# A helical minibinder against pyridoxamine 5'-phosphate oxidase

The starting design is a 63-residue minibinder that rests two helices against pyridoxamine 5'-phosphate oxidase from Alphaproteobacteria. All structures and binding effects described here come from computation, not measurement.

Target sequence: MKNPFKKFDNWFAYAKKKCAEDHTAFALATIDSKSQPHCRVVLLKKITKDGFVFFTNLNSNKGKHFLKNNKLAMCFYWHSIDRQIRIIGKGTLIKRKQSDKYFSTRLRGSQIGAWASDQSTNLKSRDQLVKKVDFYKKKYEGKKVPRPDYWQGIKIIPDEFEFWRQGKFRLHNRKLFYLESNSWKLKKLSP

Starting design: SARKDLEWIAFILRIALENLERAARDPKSAEFSVEQAEILLRIARRMIRKFLRKQNEENDRRR

The predicted pose of the binder on its target:
């Protein structure tokens, strides 16, 4: 029974208890339309039985990359406990009501910000941002703030996990799980 | 630019169409694929409405 999700859960729980940094943060790799990789930190929001969920504005650069090419990579780097988890997989949009449910738990200011901010906008004007915030504050005054249609969860469904632990004399422990014919296989990698 | 915005809308609609075609071919995943398409259609509709509002504002200025 080689199930890397169980190993991930154990390492994630350990990191939650022991690492000094935000254990939910991971580097997300995306590919643009010119096959150029891009990378940035995002926060893991949910672990499902078959994947890992983060939320984004689909009109942002990372959202546009994902819609063009759904191949994604994740790297959790927990330096304070000398561990990494590297994941390769494909992304898919989660159900609208799951995104609605998560959005409803966000602070109201964050909900309004999701309407007001254009994540593909460079530094245009602070006055324009303030005006948009004020507009949506008034539009939804006394009401529940609905989720914008472009604000969505993406679930990464993994094809590979690599569990990396620092070893003495740089003899690092590396275990690779990869999916083959719907069955997880395990391979130990050289340091 | 207006051209880049329209090209992006068209791309989103193409992905929505691909999901509907997949739903038609594979009954076991049809509900999932239709839900993917619905999300993309909502995004595209919002972007089309924004484009039309911008056109009306520009037409009013041009007389």
């Amino acid at each position: 029974m080689k199930n890397p999700f169980k190993k991930f859960d154990n390492w994630f729980a350990y990191a939650k208890k022991k690492c000094a940094e935000d254990h939910t943060a991971f580097a997300l790799a995306t590919i643009d339309s010119k096959s150029q990789p891009h990378c940035r930190v995002v926060l893991l929001k949910k672990i499902t039985k078959d994947g890992f969920v983060f939320f984004t504005n689909l009109n942002s650069n990372k959202g546009k990359h994902f819609l063009k090419n759904n191949k994604l990579a994740m790297c959790f780097y927990w330096h304070s406990i000398d561990r990494q988890i590297r994941i390769i997989g494909k992304g898919t949009l989660i159900k609208r009501k799951q995104s609605d449910k998560y959005f409803s738990t966000r602070l109201r200011g964050s909900q309004i910000g999701a309407w007001a901010s254009d994540q593909s906008t460079n530094l245009k004007s602070r006055d324009q941002l303030v005006k948009k915030v004020d507009f949506y504050k008034k539009k939804y005054e006394g009401k529940k703030v609905p989720r914008p249609d472009y604000w969505q969860g993406i679930k990464i469904i993994p094809d590979e996990f690599e569990f990396w632990r620092q070893g003495k004399f740089r003899l690092h422990n590396r275990k690779l799980f990869y999916l083959e014919s719907n069955s997880w296989k395990l391979k130990k990698l050289s340091p | 630019s207006a051209r880049k915005d329209l090209e992006w809308i068209a791309f989103i609609l193409r992905i929505a169409l691909e999901n509907l075609e997949r739903a038609a071919r594979d009954p076991k995943s049809a509900e999932f694929s239709v839900e993917q398409a619905e999300i993309l259609l909502r995004i595209a509709r919002r972007m089309i409405r924004k484009f039309l509002r911008k056109q009306n504002e520009e037409n009013d200025r041009r007389r």

On binder helix 1, Trp8 and Phe11 lean against the target helix bearing Lys64, Leu67 and Lys68. On helix 2, Phe32, Glu35, Gln36, Glu38 and Ile39 follow the target from Thr92 to Arg96, while Arg42, Ile43 and Arg46 reach the target loop holding Asp149 and Tyr150. Each variant is made from, and compared with, the best design so far, called the parent.

## Along helix 2

Where does the I39M variant land relative to the parent?

Prediction: Below it. Binder Ile39 nestles against target Leu93, Arg96 and Gln152, and the methionine variant cannot be placed reliably. A compact, branched side chain may suit this spot better than a long, flexible one.

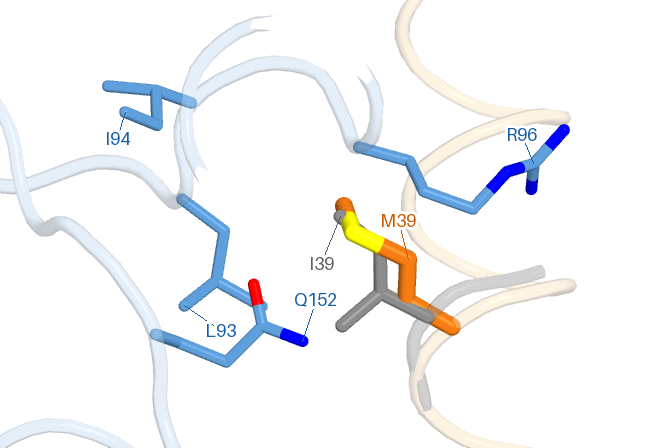
I39M beside target Leu93, Arg96 and Gln152, with the old side chain gray, the new one orange and target residues blue. Throughout, dashed lines are the polar contacts of just the one model drawn; a bond that most other predictions lack is treated as absent in the text.

Does the M47N variant bind the target more tightly than the parent does?

Prediction: Yes, it is expected to bind more tightly. Binder Met47 only grazes Asn59 in a target loop, whereas Asn47 hydrogen-bonds to it. Pairing amide with amide plausibly explains the gain, and M47N is carried forward.

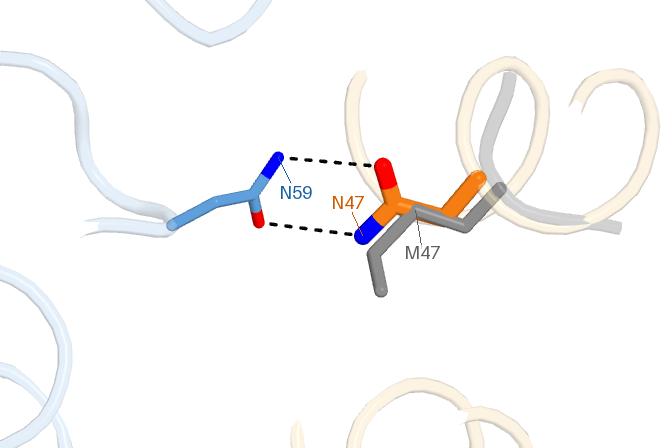
M47N beside target Asn59.

Could Q36M weaken the interaction with the target?

Prediction: Yes, the computed loss is large. Binder Gln36 hydrogen-bonds to target Thr92 and the backbone of Leu93, both in a strand. Methionine lacks the amide for this, which may be why no dependable binding arrangement emerges.

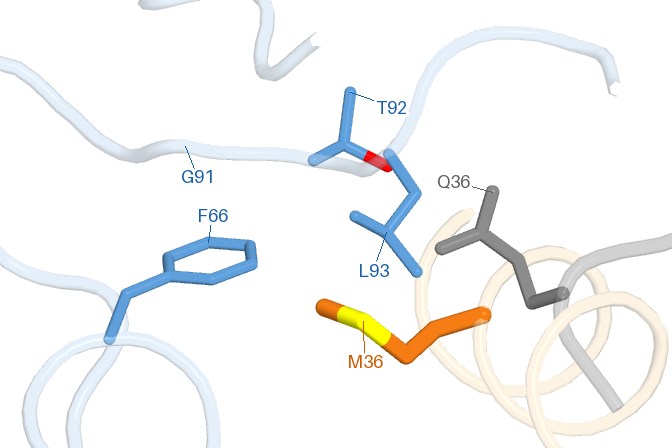
Q36M beside target Thr92 and Leu93.

## Around the target's lysines

Were the binder to carry W8F, how would it fare against the target?

Prediction: Likely worse than the parent. Binder Trp8 here hydrogen-bonds to target Asn59 and lies against Lys64, Leu67 and Lys68. The variant's placement is uncertain, perhaps because phenylalanine offers a smaller ring and no NH donor.

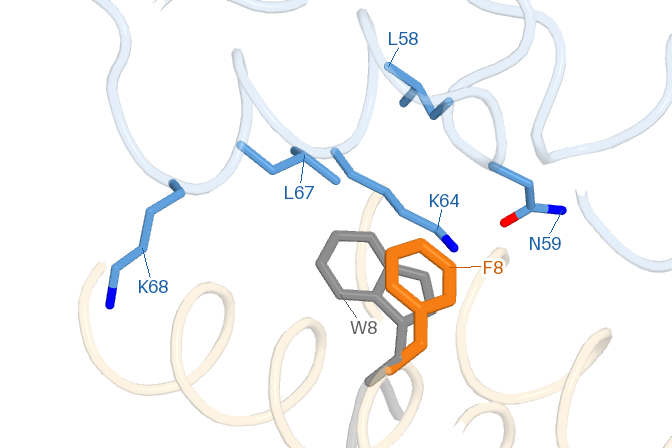
W8F among target Asn59, Lys64, Leu67 and Lys68.

Where does W8T stand relative to the parent?

Prediction: Below it. Binder Thr8 touches and hydrogen-bonds to target Lys64 but gives up Asn59, Leu67 and Lys68. Elsewhere, binder Lys50 gains a salt bridge to target Asp118, and binder Glu35 leaves target Lys95. The new polar contacts apparently cannot replace the indole ring.

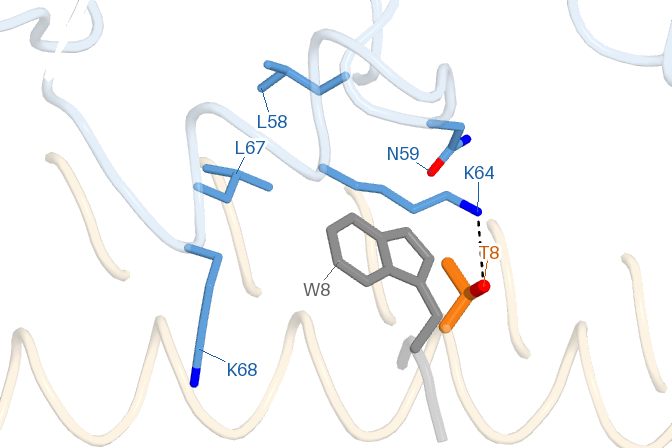
W8T among target Asn59, Lys64, Leu67 and Lys68.

Does the E35V variant hold the target more tightly than the parent does?

Prediction: No, its modelled binding is weaker. Binder Glu35 and Val35 each rest against target Lys95, so the contacts do not explain the difference. Losing a negative charge near that lysine may contribute.

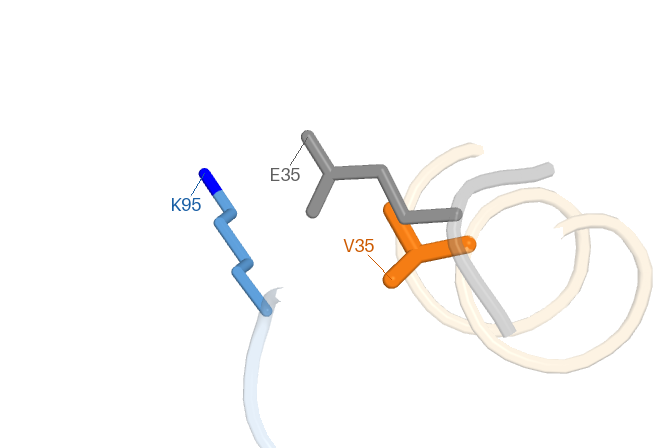
E35V beside target Lys95.

Could F11V weaken the interaction?

Prediction: Unlikely; it is predicted to strengthen it. Binder Phe11 contacts target Leu67 and Lys68. Val11 keeps only Lys68, while binder Ile15 now meets Leu67. In this parent, the smaller side chain may let helix 1 settle differently. F11V is carried forward.

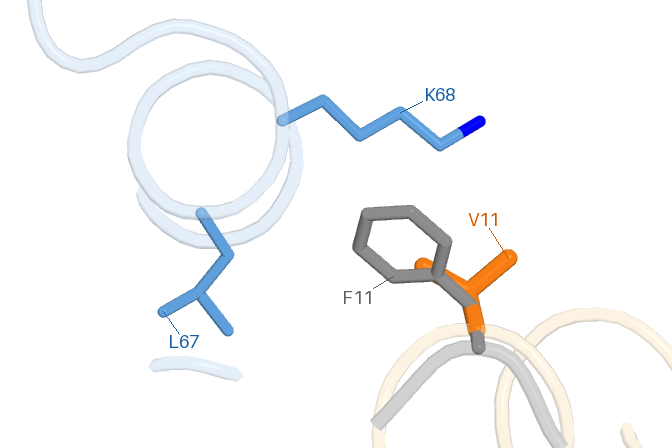
F11V beside target Leu67 and Lys68.

## Around target Arg96

Were the binder to carry R42Y, how would it fare?

Prediction: Likely far worse than the parent, with no trustworthy model of the complex. Binder Arg42 lies against target Arg96 despite their like charges, and in this parent forms a salt bridge with target Asp149. Tyrosine would remove the repulsion, but losing the bridge or accommodating a rigid ring may cost more.

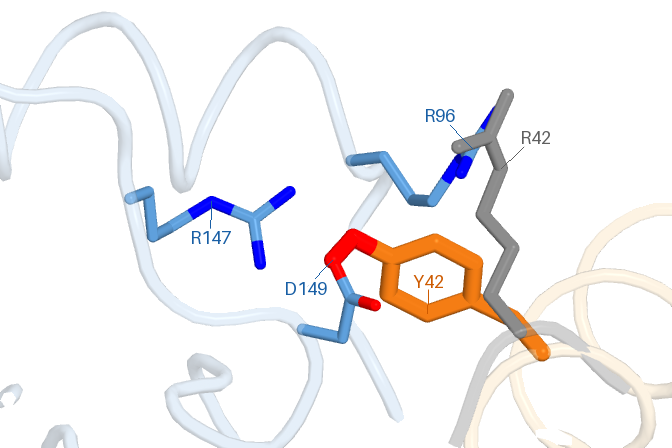
R42Y near target Arg96, Arg147 and Asp149.

Where does I39W land relative to the parent?

Prediction: Far below it. Binder Ile39 fits among target Leu93, Arg96 and Gln152, whereas the tryptophan variant finds no convincing fit. Together with I39M, this suggests a confined space where shape matters beyond hydrophobicity.

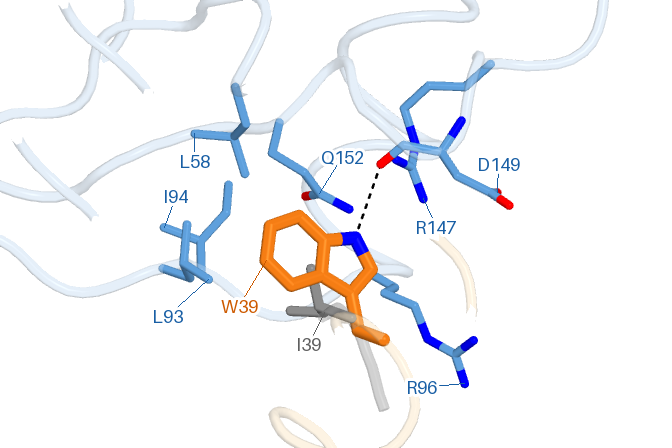
I39W among target Leu93, Arg96, Asp149 and Gln152.

## The contact face of helix 1

With Val11 now in the parent, does W8F give tighter binding?

Prediction: No, predicted binding is much weaker, and the binder's position is unresolved. Binder Trp8 still hydrogen-bonds to target Asn59 and contacts Lys64 and Leu67. Phenylalanine's poor showing in both backgrounds suggests that an aromatic ring alone is insufficient.

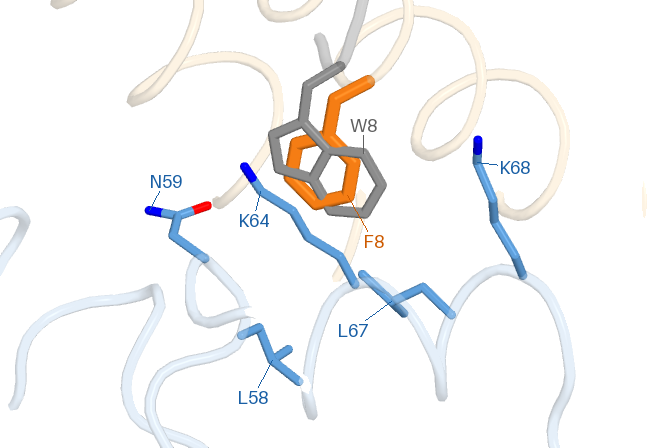
W8F near target Asn59, Lys64 and Leu67.

Could V11N loosen the binder's hold?

Prediction: Yes, a large weakening is expected. Binder Val11 leans on target Lys68, while the asparagine variant yields no reliable contacts to inspect. A nonpolar side chain probably suits the lysine's hydrocarbon stem better than an amide that must shed water.

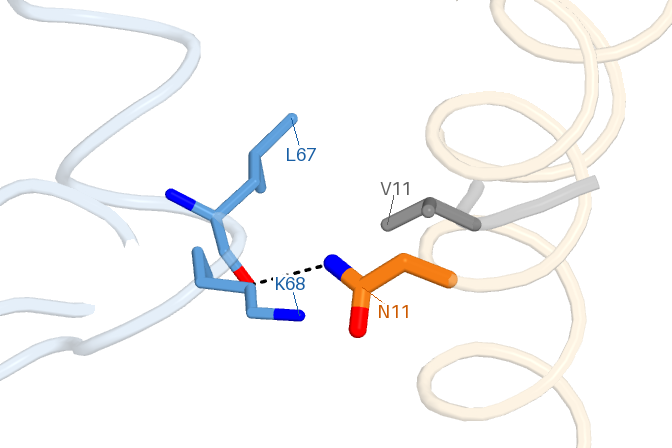
V11N beside target Leu67 and Lys68.

How would a binder carrying W8N fare?

Prediction: Likely far worse than the parent, without a well-defined bound structure. Asparagine can donate a hydrogen bond, but it is probably too small to reach target Asn59 while covering Lys64 and Leu67, as binder Trp8 does.

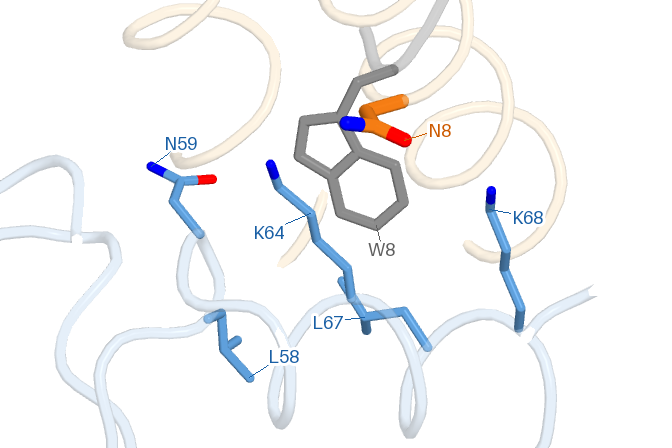
W8N near target Asn59, Lys64 and Leu67.

## The target loops at Leu58 and Tyr150

Where does I43F fall relative to the parent?

Prediction: Above it. Binder Ile43 touches target Leu58, Asp149 and Tyr150. Phe43 keeps Leu58 and Tyr150, leaves Asp149, and reaches Asn59 and Leu67. The ring may fit this largely nonpolar patch better, and I43F enters the parent.

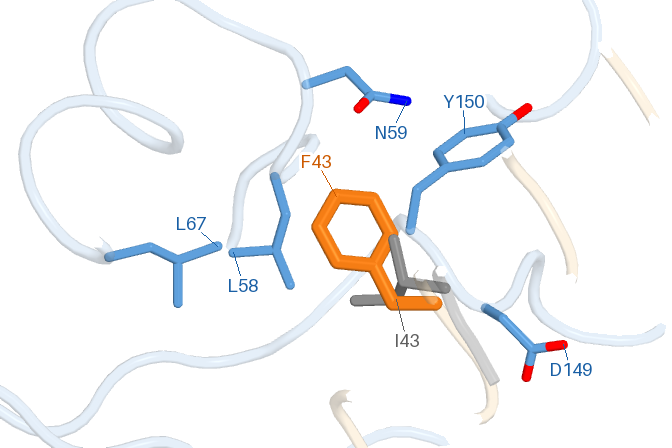
I43F among target Leu58, Asn59, Leu67, Asp149 and Tyr150.

Does F43L/R46Y bind more tightly than the parent does?

Prediction: Yes, its computed binding is tighter. Binder Leu43 retains target Leu58 and Tyr150 but drops Asn59 and Leu67. Binder Tyr46 stays on target Tyr150 and loses the arginine's contact with Trp115. These losses do not explain the gain, and neither mutation can be credited alone. Both are carried forward.

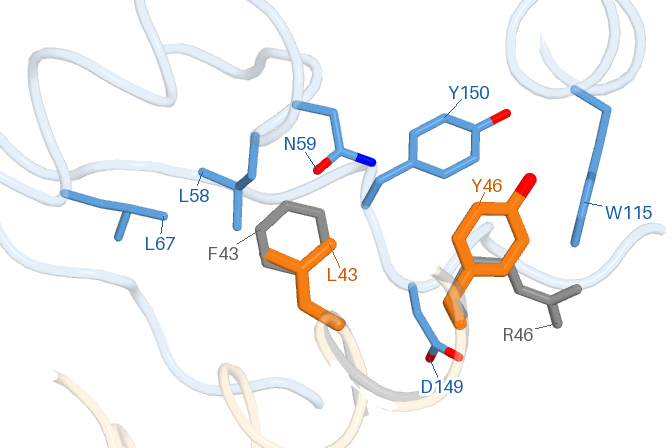
F43L/R46Y near target Leu58, Trp115 and Tyr150.

Could L43E weaken the interaction?

Prediction: Yes, predicted binding drops sharply, and the variant cannot be positioned with confidence. Binder Leu43 sits against target Leu58 and Tyr150, where burying glutamate's charge would probably be costly. Nearby target Asp149 may also repel it.

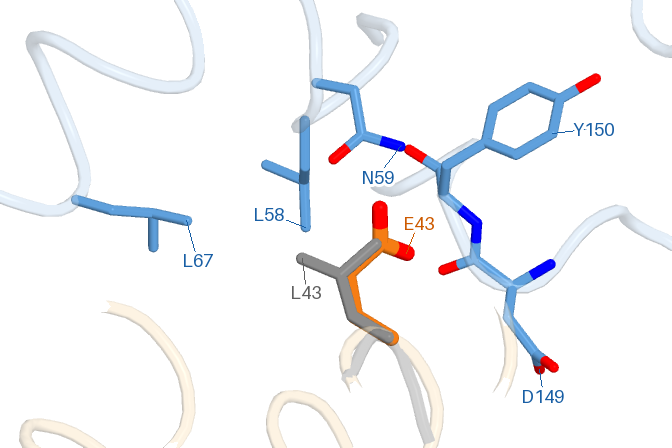
L43E overlaid on the parent's pose, near target Leu58, Asp149 and Tyr150.

## Beside target Leu67 and Lys68

Were the binder to carry I15K, how would it fare?

Prediction: Likely on par with the parent. Binder Ile15 rests on target Leu67, while Lys15 only brushes Leu67 and Lys68. That packing seems dispensable in this background. The parent keeps Ile15.

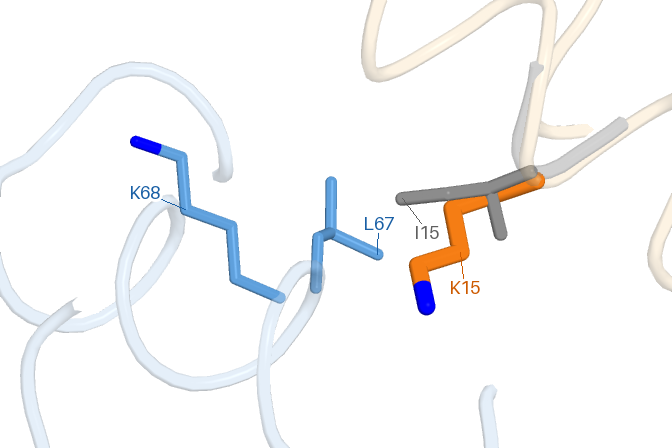
I15K beside target Leu67 and Lys68.

Where does V11F land relative to the parent?

Prediction: About level, so Val11 stays. Binder Phe11 keeps target Lys68 and regains Leu67 without clear benefit. Valine's earlier advantage may depend on the residues at binder positions 43 and 46, though the contacts do not show how.

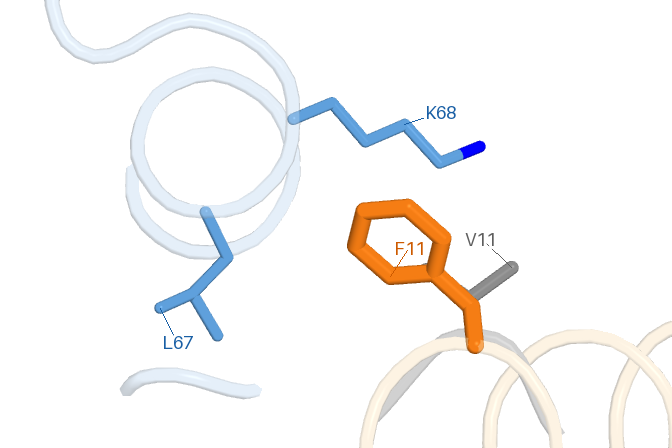
V11F beside target Leu67 and Lys68.

## The whole interface

The best design carries F11V/I43L/R46Y/M47N and is predicted to bind far better than the starting design, with a confidently modelled interface.

Final sequence: SARKDLEWIAVILRIALENLERAARDPKSAEFSVEQAEILLRLARYNIRKFLRKQNEENDRRR

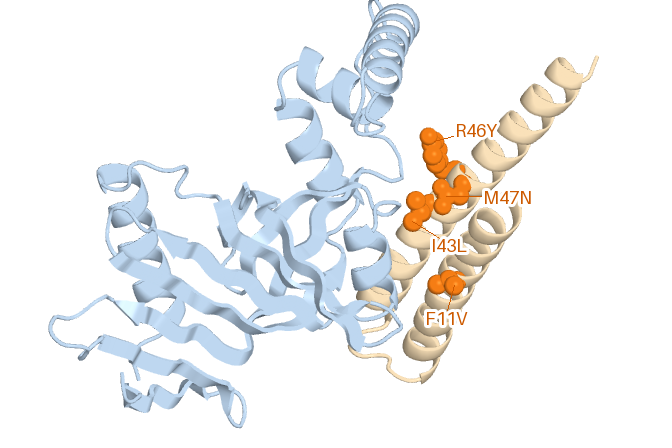
The final complex, with the target pale blue, the binder pale orange and side chains that differ from the start as orange spheres.

On binder helix 1, the predictions favor tryptophan at position 8, where it both hydrogen-bonds to target Asn59 and covers the neighboring target helix. Binder position 11 does best with a nonpolar side chain, valine matching or beating phenylalanine, while position 15 tolerates lysine.

On binder helix 2, they favor Gln36 for hydrogen bonds to the target strand, compact Ile39 against target Leu93, Glu35 near target Lys95, and Arg42 near target Asp149. Farther along, they prefer a hydrophobic residue at 43, best as Leu43 paired with Tyr46 against target Tyr150, and an amide at 47 to meet target Asn59.

The changes they disfavor in the binder are shrinking Trp8, putting asparagine at 11, lengthening or enlarging Ile39, removing the amide of Gln36, trading Glu35 or Arg42 for the uncharged residues tried, and placing a negative charge at 43.